# Fitting a nanobody to a Microbacterium AbrB/MazE/SpoVT family protein

The target is a Microbacterium protein containing an AbrB/MazE/SpoVT family DNA-binding domain. The site in question brings stretches near both ends of its chain together with several strands, offering a mix of hydrophobic side chains, charges and exposed backbone.

Target sequence: MSGLLVHGPRMIGARRQLSIPRRVLVSAGIEVPGRVRFEVAEGVVCVRRAEEGEEGAQMVSKVGQLVTPPWVMQTLGVGVGGAIYARPRADAVVEVLAGSRLQFELEGAA

The binder is a 121-residue nanobody, which starts as: QVQLQESGGGLVQAGGSLRLSCTYSGQDFEILAMGWFRQAPGKERETVATIIGADGYTQYADAVKGRFTISRDNAKDTVYLEMNSLKPEDTAVYYCASRSLGYGYGVSTNWGQGTQVTVSS

Predicted complex (target, then binder):
């Protein structure tokens, strides 16, 4: 039982590479290496297991590397060098969170 | 909604040590990050230490580096702040805070009520 479930940070590389740790993908039920795709559900960006021939599918490498589509970066509001956290779910889904969502806001100075 | 309860504050002489505890509870939430913050009279609230994500990524204010340690015990739903080599300048109300995700809601910040730490010279 864990009280803190997100993993990271991971930075998006210059060629939009993103490495989600193998342990995070496997814990969600995603085979590594394996076929995945990005999608949005209820405003949440996710990586999930994909079927062969599915539109937008890509292979995640044995070390958990995949390519972040530009639409995903736009949806998350992050660019190259931006921080990403991964949150494994059941049923072969990993949620992807922009690092800004984990920052505390302090009052008083601004 | 997350509920936070701090404990462990008190009066201590300079050079002494204290351990603060923050127990979190409630339903329908997932903790993304926890932190300790402090506010001295007449001053703005400032960050003391944070611990982010399952990997336990920690950050500390410069003024407390080497003296304070943030840690967590997931089995007890508790975050700690171990404070060593305390100075009168550490006198403040210390607050625990969480960044948490609720079902059907976005990420929110929740604050405890605070615990007083007073360091006498």
């Amino acid at each position: 039982m864990s009280g803190l479930l997100v993993h990271g940070p991971r930075m998006i590389g210059a060629r939009r590479q993103l490495s989600i740790p193998r342990r995070v993908l496997v814990s969600a039920g995603i085979e590594v290496p394996g076929r995945v795709r990005f999608e949005v559900a209820e405003g949440v960006v996710c990586v999930r297991r994909a079927e062969e021939g599915e539109e937008g599918a890509q292979m995640v490498s044995k070390v958990g590397q995949l390519v972040t589509p530009p639409w995903v970066m736009q949806t998350l509001g992050v660019g190259v060098g931006g921080a990403i956290y991964a949150r494994p779910r059941a049923d072969a889904v990993v949620e992807v969170l922009a690092g800004s969502r984990l920052q505390f806001e302090l009052e008083g100075a601004a | 909604q997350v509920q936070l309860q701090e404990s462990g504050g008190g009066l201590v002489q300079a050079g002494g040590s204290l351990r603060l505890s923050c127990t979190y509870s409630g339903q329908d939430f997932e903790i993304l990050a926890m932190g300790w913050f402090r506010q001295a009279p007449g001053k703005e609230r400032e960050t003391v230490a944070t611990i982010i994500g399952a990997d336990g990524y920690t950050q500390y204010a410069d003024a407390v580096k080497g003296r304070f340690t943030i840690s967590r015990d997931n089995a007890k739903d508790t975050v700690y702040l171990e404070m060593n080599s305390l100075k009168p300048e550490d006198t403040a109300v210390y607050y625990c805070a969480s960044r948490s995700l609720g079902y059907g809601y976005g990420v929110s910040t929740n604050w405890g009520q605070g615990t007083q730490v007073t360091v006498s010279s």

Numbering runs sequentially along each chain, with no antibody scheme. Every structure and binding effect here comes from computation rather than experiment. Each candidate mutates the working design, meaning the best nanobody so far, and is compared with it. The starting nanobody cannot be placed reliably on the target.

## Across the CDR loops

The first candidate is A33V+I52V+G53K+R99W, and its predicted effect on binding is unfavorable. It alters all three loops, putting a lysine in place of a flexible CDR2 glycine and a bulky ring in place of a CDR3 charge. Neither version has a dependable pose, so contacts cannot explain the loss.

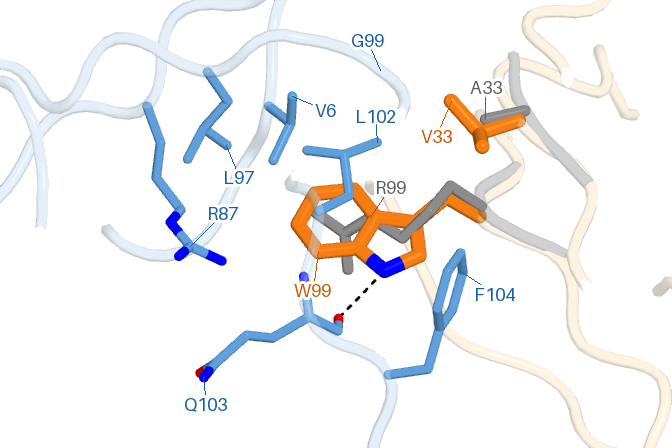
Binder R99W and A33V near target R87, L102 and F104, with the old binder laid onto the new pose; old side chains are gray, new ones orange and target residues blue. The close-ups each come from a single predicted structure, whose polar contacts are dashed; the text goes by what most predictions agree on, which may be fewer bonds.

What Y57E does, basically, is leave predicted binding about where it was. The new CDR2 glutamate does hydrogen-bond to target Y85 in the model, but that brings no clear advantage, so the tyrosine stays.

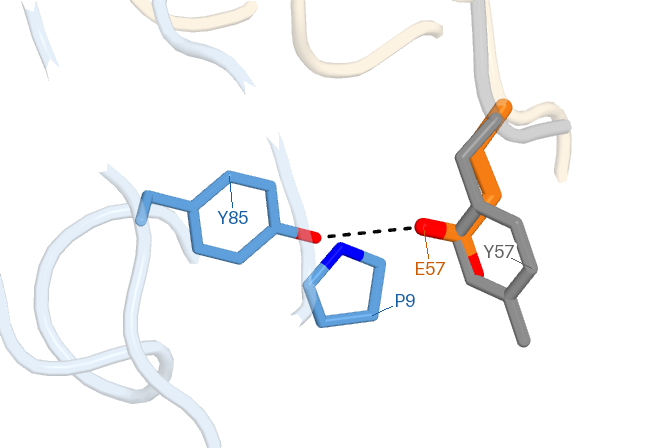
Binder Y57E with target P9 and Y85.

With A33H+A54L+R99Y+L101S, the modelled complex seems more loosely bound. Two alanines grow larger, while CDR3 gives up a charge and a hydrophobic side chain. The pose is still uncertain, and no single mutation can be blamed.

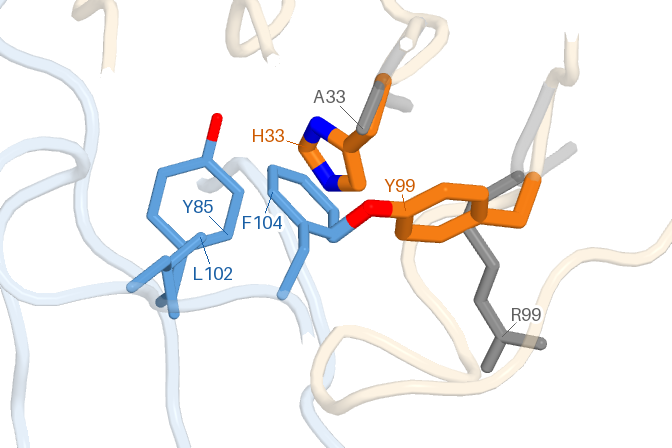
Binder R99Y and A33H near target Y85, L102 and F104, with the old binder laid onto the new pose.

Here I31V+G53W+A54H+R99A is examined. Predicted binding is diminished by it. It puts two rings side by side in CDR2 and trims the other loops, with no trustworthy contacts to interpret. Every candidate replacing binder R99 has now lost, though always alongside other mutations.

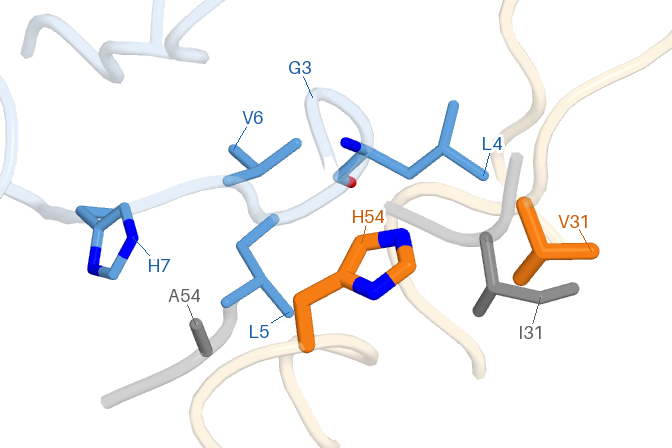
Binder A54H and I31V with target G3 through H7.

## CDR1 and its neighbours

For E30G, the predicted effect is roughly neutral. Removing this acidic CDR1 side chain leaves the nanobody's placement unresolved, and the mutation is not kept.

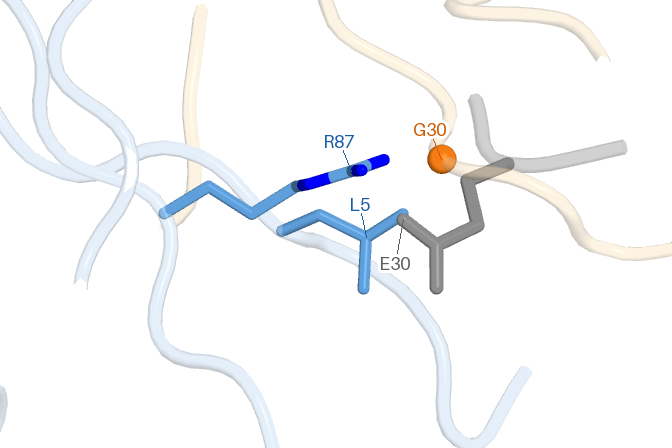
Binder E30G with target L5 and R87.

Y57L basically leaves computed binding as it was, again without a settled pose. Tyrosine, glutamate and leucine fare alike, suggesting that this CDR2 position is not what limits the starting design.

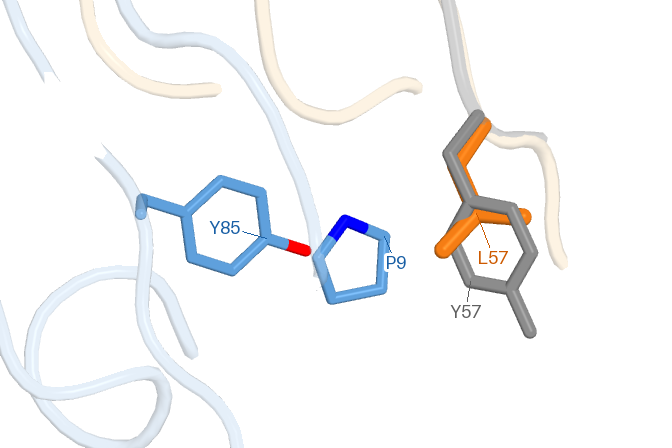
Binder Y57L with target P9 and Y85.

With I31G, the predicted complex seems more loosely bound. Glycine removes hydrophobic bulk and frees the backbone, which may make CDR1 floppier, but there are no reliable contacts to check that against.

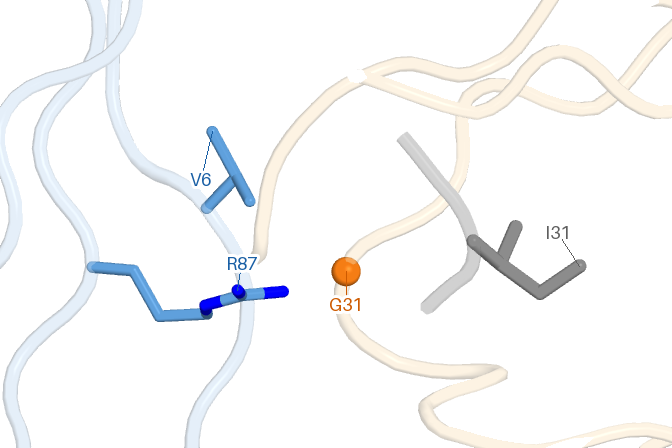
Binder I31G near target V6 and R87, with the old binder laid onto the new pose.

Next comes G35L. Expected binding is diminished by it. A leucine at the base of CDR1 may crowd a spot that previously held no side chain, although the uncertain pose makes this a guess.

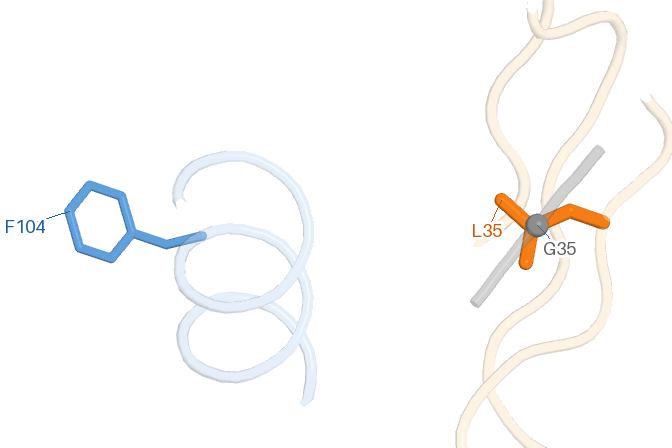
Binder G35L with target F104.

For I31N+A54G+D55E+V107F, the computed effect on binding is unfavorable. CDR1 becomes more polar, CDR2 gains flexibility and a longer acid, and CDR3 gains a ring. No clear docking emerges to separate their effects.

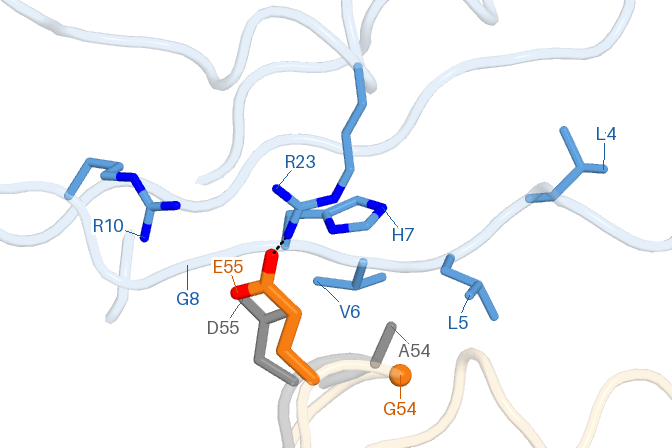
Binder D55E and A54G with target V6, H7, G8 and R23.

What E30Y+A33I+A54S+S98G does is reduce predicted binding. Extra CDR1 bulk, a CDR2 hydroxyl and a CDR3 glycine still yield no credible interface to inspect. The working design remains the starting sequence.

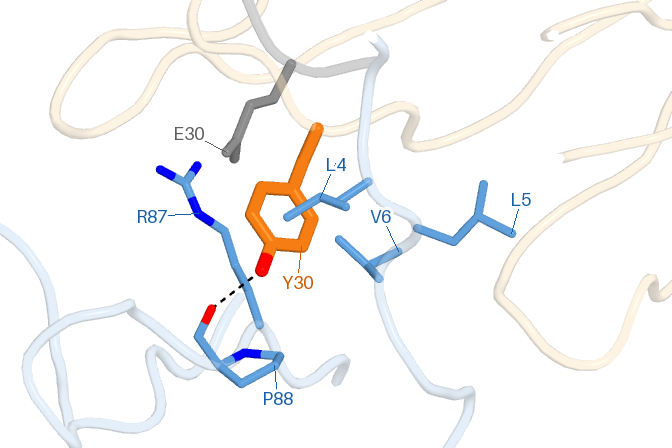
Binder E30Y with target L4, L5 and R87.

With L32N, the modelled complex seems far more tightly bound, and this becomes the working design. The nanobody now has a defined pose, in which the CDR1 asparagine lies against target L5, V6 and L102 and hydrogen-bonds to the V6 backbone. Leucine is similar in size, but its side chain cannot make that bond. The likely lesson is that exposed backbone needs a polar partner even amid hydrophobic side chains, and that a directional bond can help fix a pose.

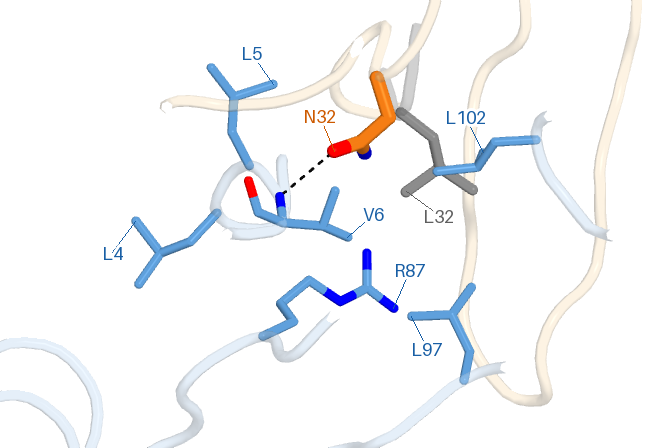
Binder L32N with target L5, V6 and L102.

## CDR3 and the CDR2 turn

Here L101F is examined. Predicted binding is diminished, so the leucine stays. Both residues rest against target R87 and L97 and hydrogen-bond to R87 through their backbone. The ring also reaches target L102, and new contacts appear elsewhere, including binder A33 with target F104.

However, binder N32 loses its packing on target L102, and binder Y105 loses its packing on target V96 and its bond to the target V45 backbone. The larger side chain may be nudging its neighbours out of better positions.

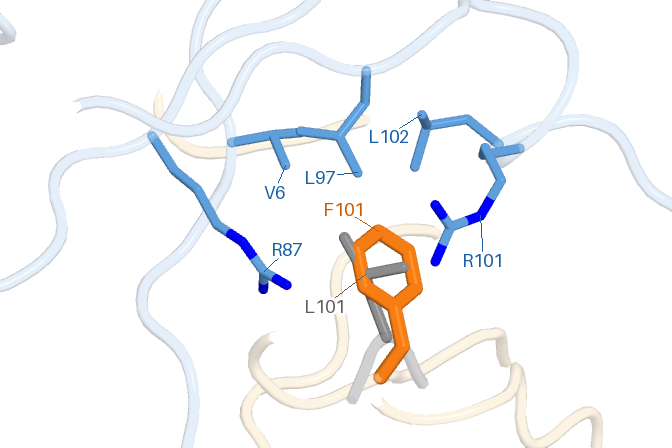
Binder L101F with target R87, L97 and L102.

For D55R+Y57W+L101R+G104P, the predicted effect is strongly unfavorable, and the defined pose disappears. Beforehand, binder D55 forms a salt bridge with target R23 and bonds to the G8 backbone, while binder Y57 leans on target P9. Binder L101 meets target R87 and L97, and binder G104 grazes target E42 and V44. Both new arginines would face positive target residues, so repulsion is plausible, but the bulky tryptophan or rigid proline could also contribute.

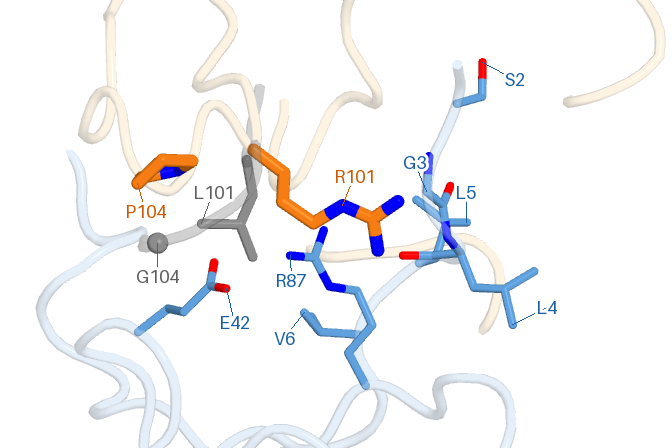
Binder L101R and G104P near target L4, E42 and R87, with the variant laid onto the earlier design's pose.

What D55E does, basically, is boost predicted binding, and it joins the working design. Glutamate keeps the bond to the target G8 backbone and adds packing and a hydrogen bond with target H7, probably thanks to its extra methylene. This apparently outweighs losing the target R23 salt bridge in this model, along with contacts from binder Y103 to target R89 and binder Y105 to target R101. The same mutation appeared in an earlier losing group, which shows how little a combined result says about each member.

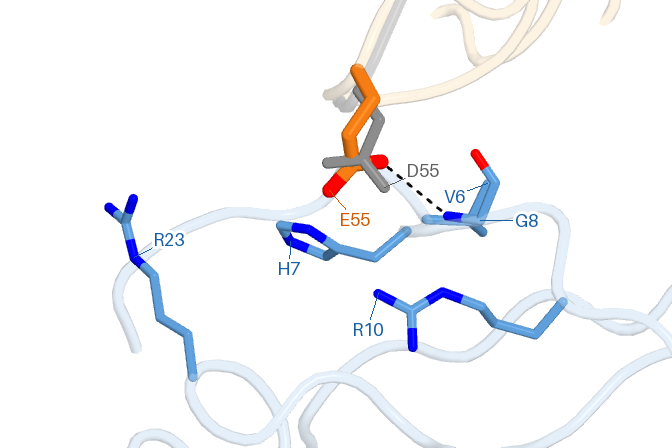
Binder D55E with target H7, G8 and R23.

## The CDR1 and CDR2 face

With A33E, the modelled complex seems much more loosely bound. The alanine sits against target L102, whereas the glutamate meets target F104 instead. Pushing a larger, charged group into these hydrophobic surroundings probably costs it water without providing a partner. Alanine stays.

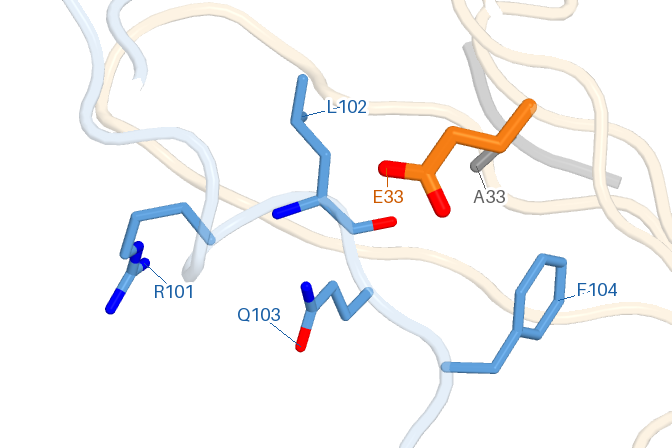
Binder A33E with target R101 through F104.

Now take N32Y. Predicted binding is sharply diminished by it. Tyrosine still touches target V6 and L102, but loses the L5 contact and the V6 backbone bond, and the pose shifts. Binder E30 leaves target L4, and binder T47 leaves target E105 and L106.

New contacts, including a backbone bond between binder I31 and target L5, do not compensate. Since leucine and tyrosine both do far worse than asparagine, this spot seems to need a compact side chain with a well-placed polar group.

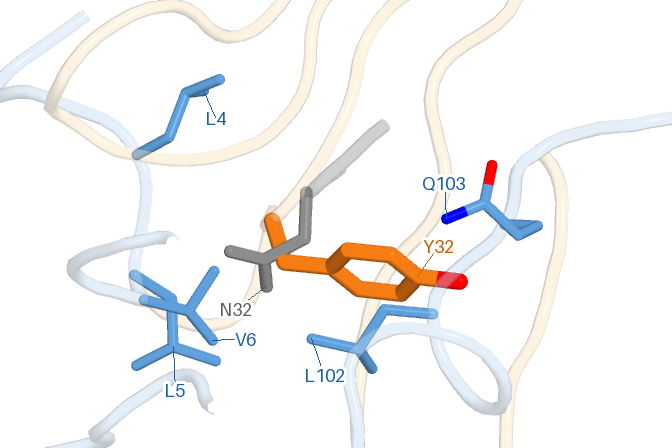
Binder N32Y with target L5, V6 and L102.

For F29Y+T50S+I52Y+Y57F, the predicted effect is favorable, and all four mutations are kept. Binder Y52 retains the isoleucine's contacts with target Y85, L102 and Q103, and adds packing on F104 and a hydrogen bond to its backbone. The smaller binder S50 only brushes target F104, where threonine packed against it, perhaps leaving room for the tyrosine.

Binder F57 covers target P9 as before, and binder position 29 makes no lasting target contact either way. I52Y is the most plausible contributor, but no candidate isolates it.

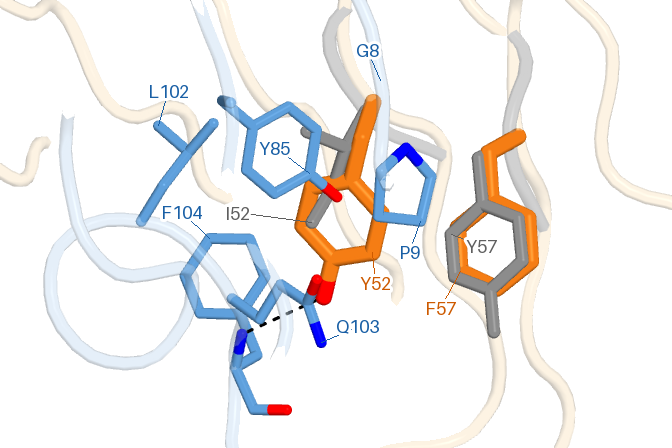
Binder I52Y and Y57F with target P9, Y85, L102 and F104.

## The whole interface

The best design overall carries F29Y+L32N+T50S+I52Y+D55E+Y57F. It has a confidently modelled interface and is predicted to bind far better than the start.

Final sequence: QVQLQESGGGLVQAGGSLRLSCTYSGQDYEINAMGWFRQAPGKERETVASIYGAEGFTQYADAVKGRFTISRDNAKDTVYLEMNSLKPEDTAVYYCASRSLGYGYGVSTNWGQGTQVTVSS

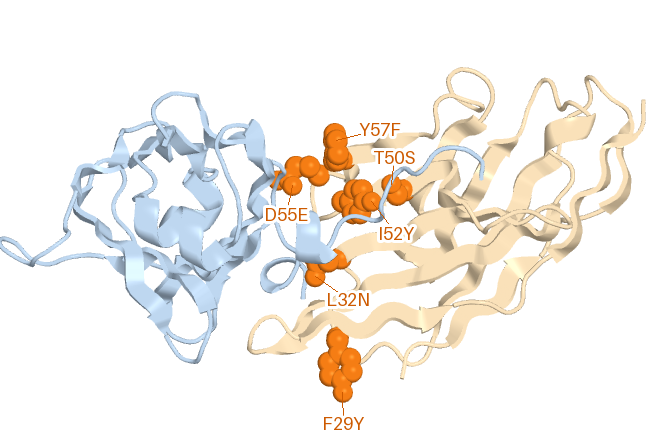
The final complex, with the target pale blue, the binder pale orange and side chains that differ from the start as orange spheres.

Along the target's N-terminal stretch, the predictions favor polar side chains of suitable length. Asparagine at binder 32 bonds to the target V6 backbone and gives the largest gain. Glutamate at binder 55 reaches target H7 and G8, and also pairs with R23 in the final model.

Around target L102 and F104, the favored design combines close packing with backbone hydrogen bonds. It has a small, uncharged alanine at binder 33, tyrosine at 52 and arginine at 99, supported by framework F37. On the target's strands, binder L101 meets R87 and L97, while binder Y105 spreads across target V44, L76 and L97 and bonds to the V45 and V96 backbones, though it is never varied.

The predictions argue against leucine or tyrosine at binder 32, an acid at 33 and phenylalanine at 101. More tentatively, they also disfavor glycine at 31, bulk at 35 and positive charges facing target R23 and R87.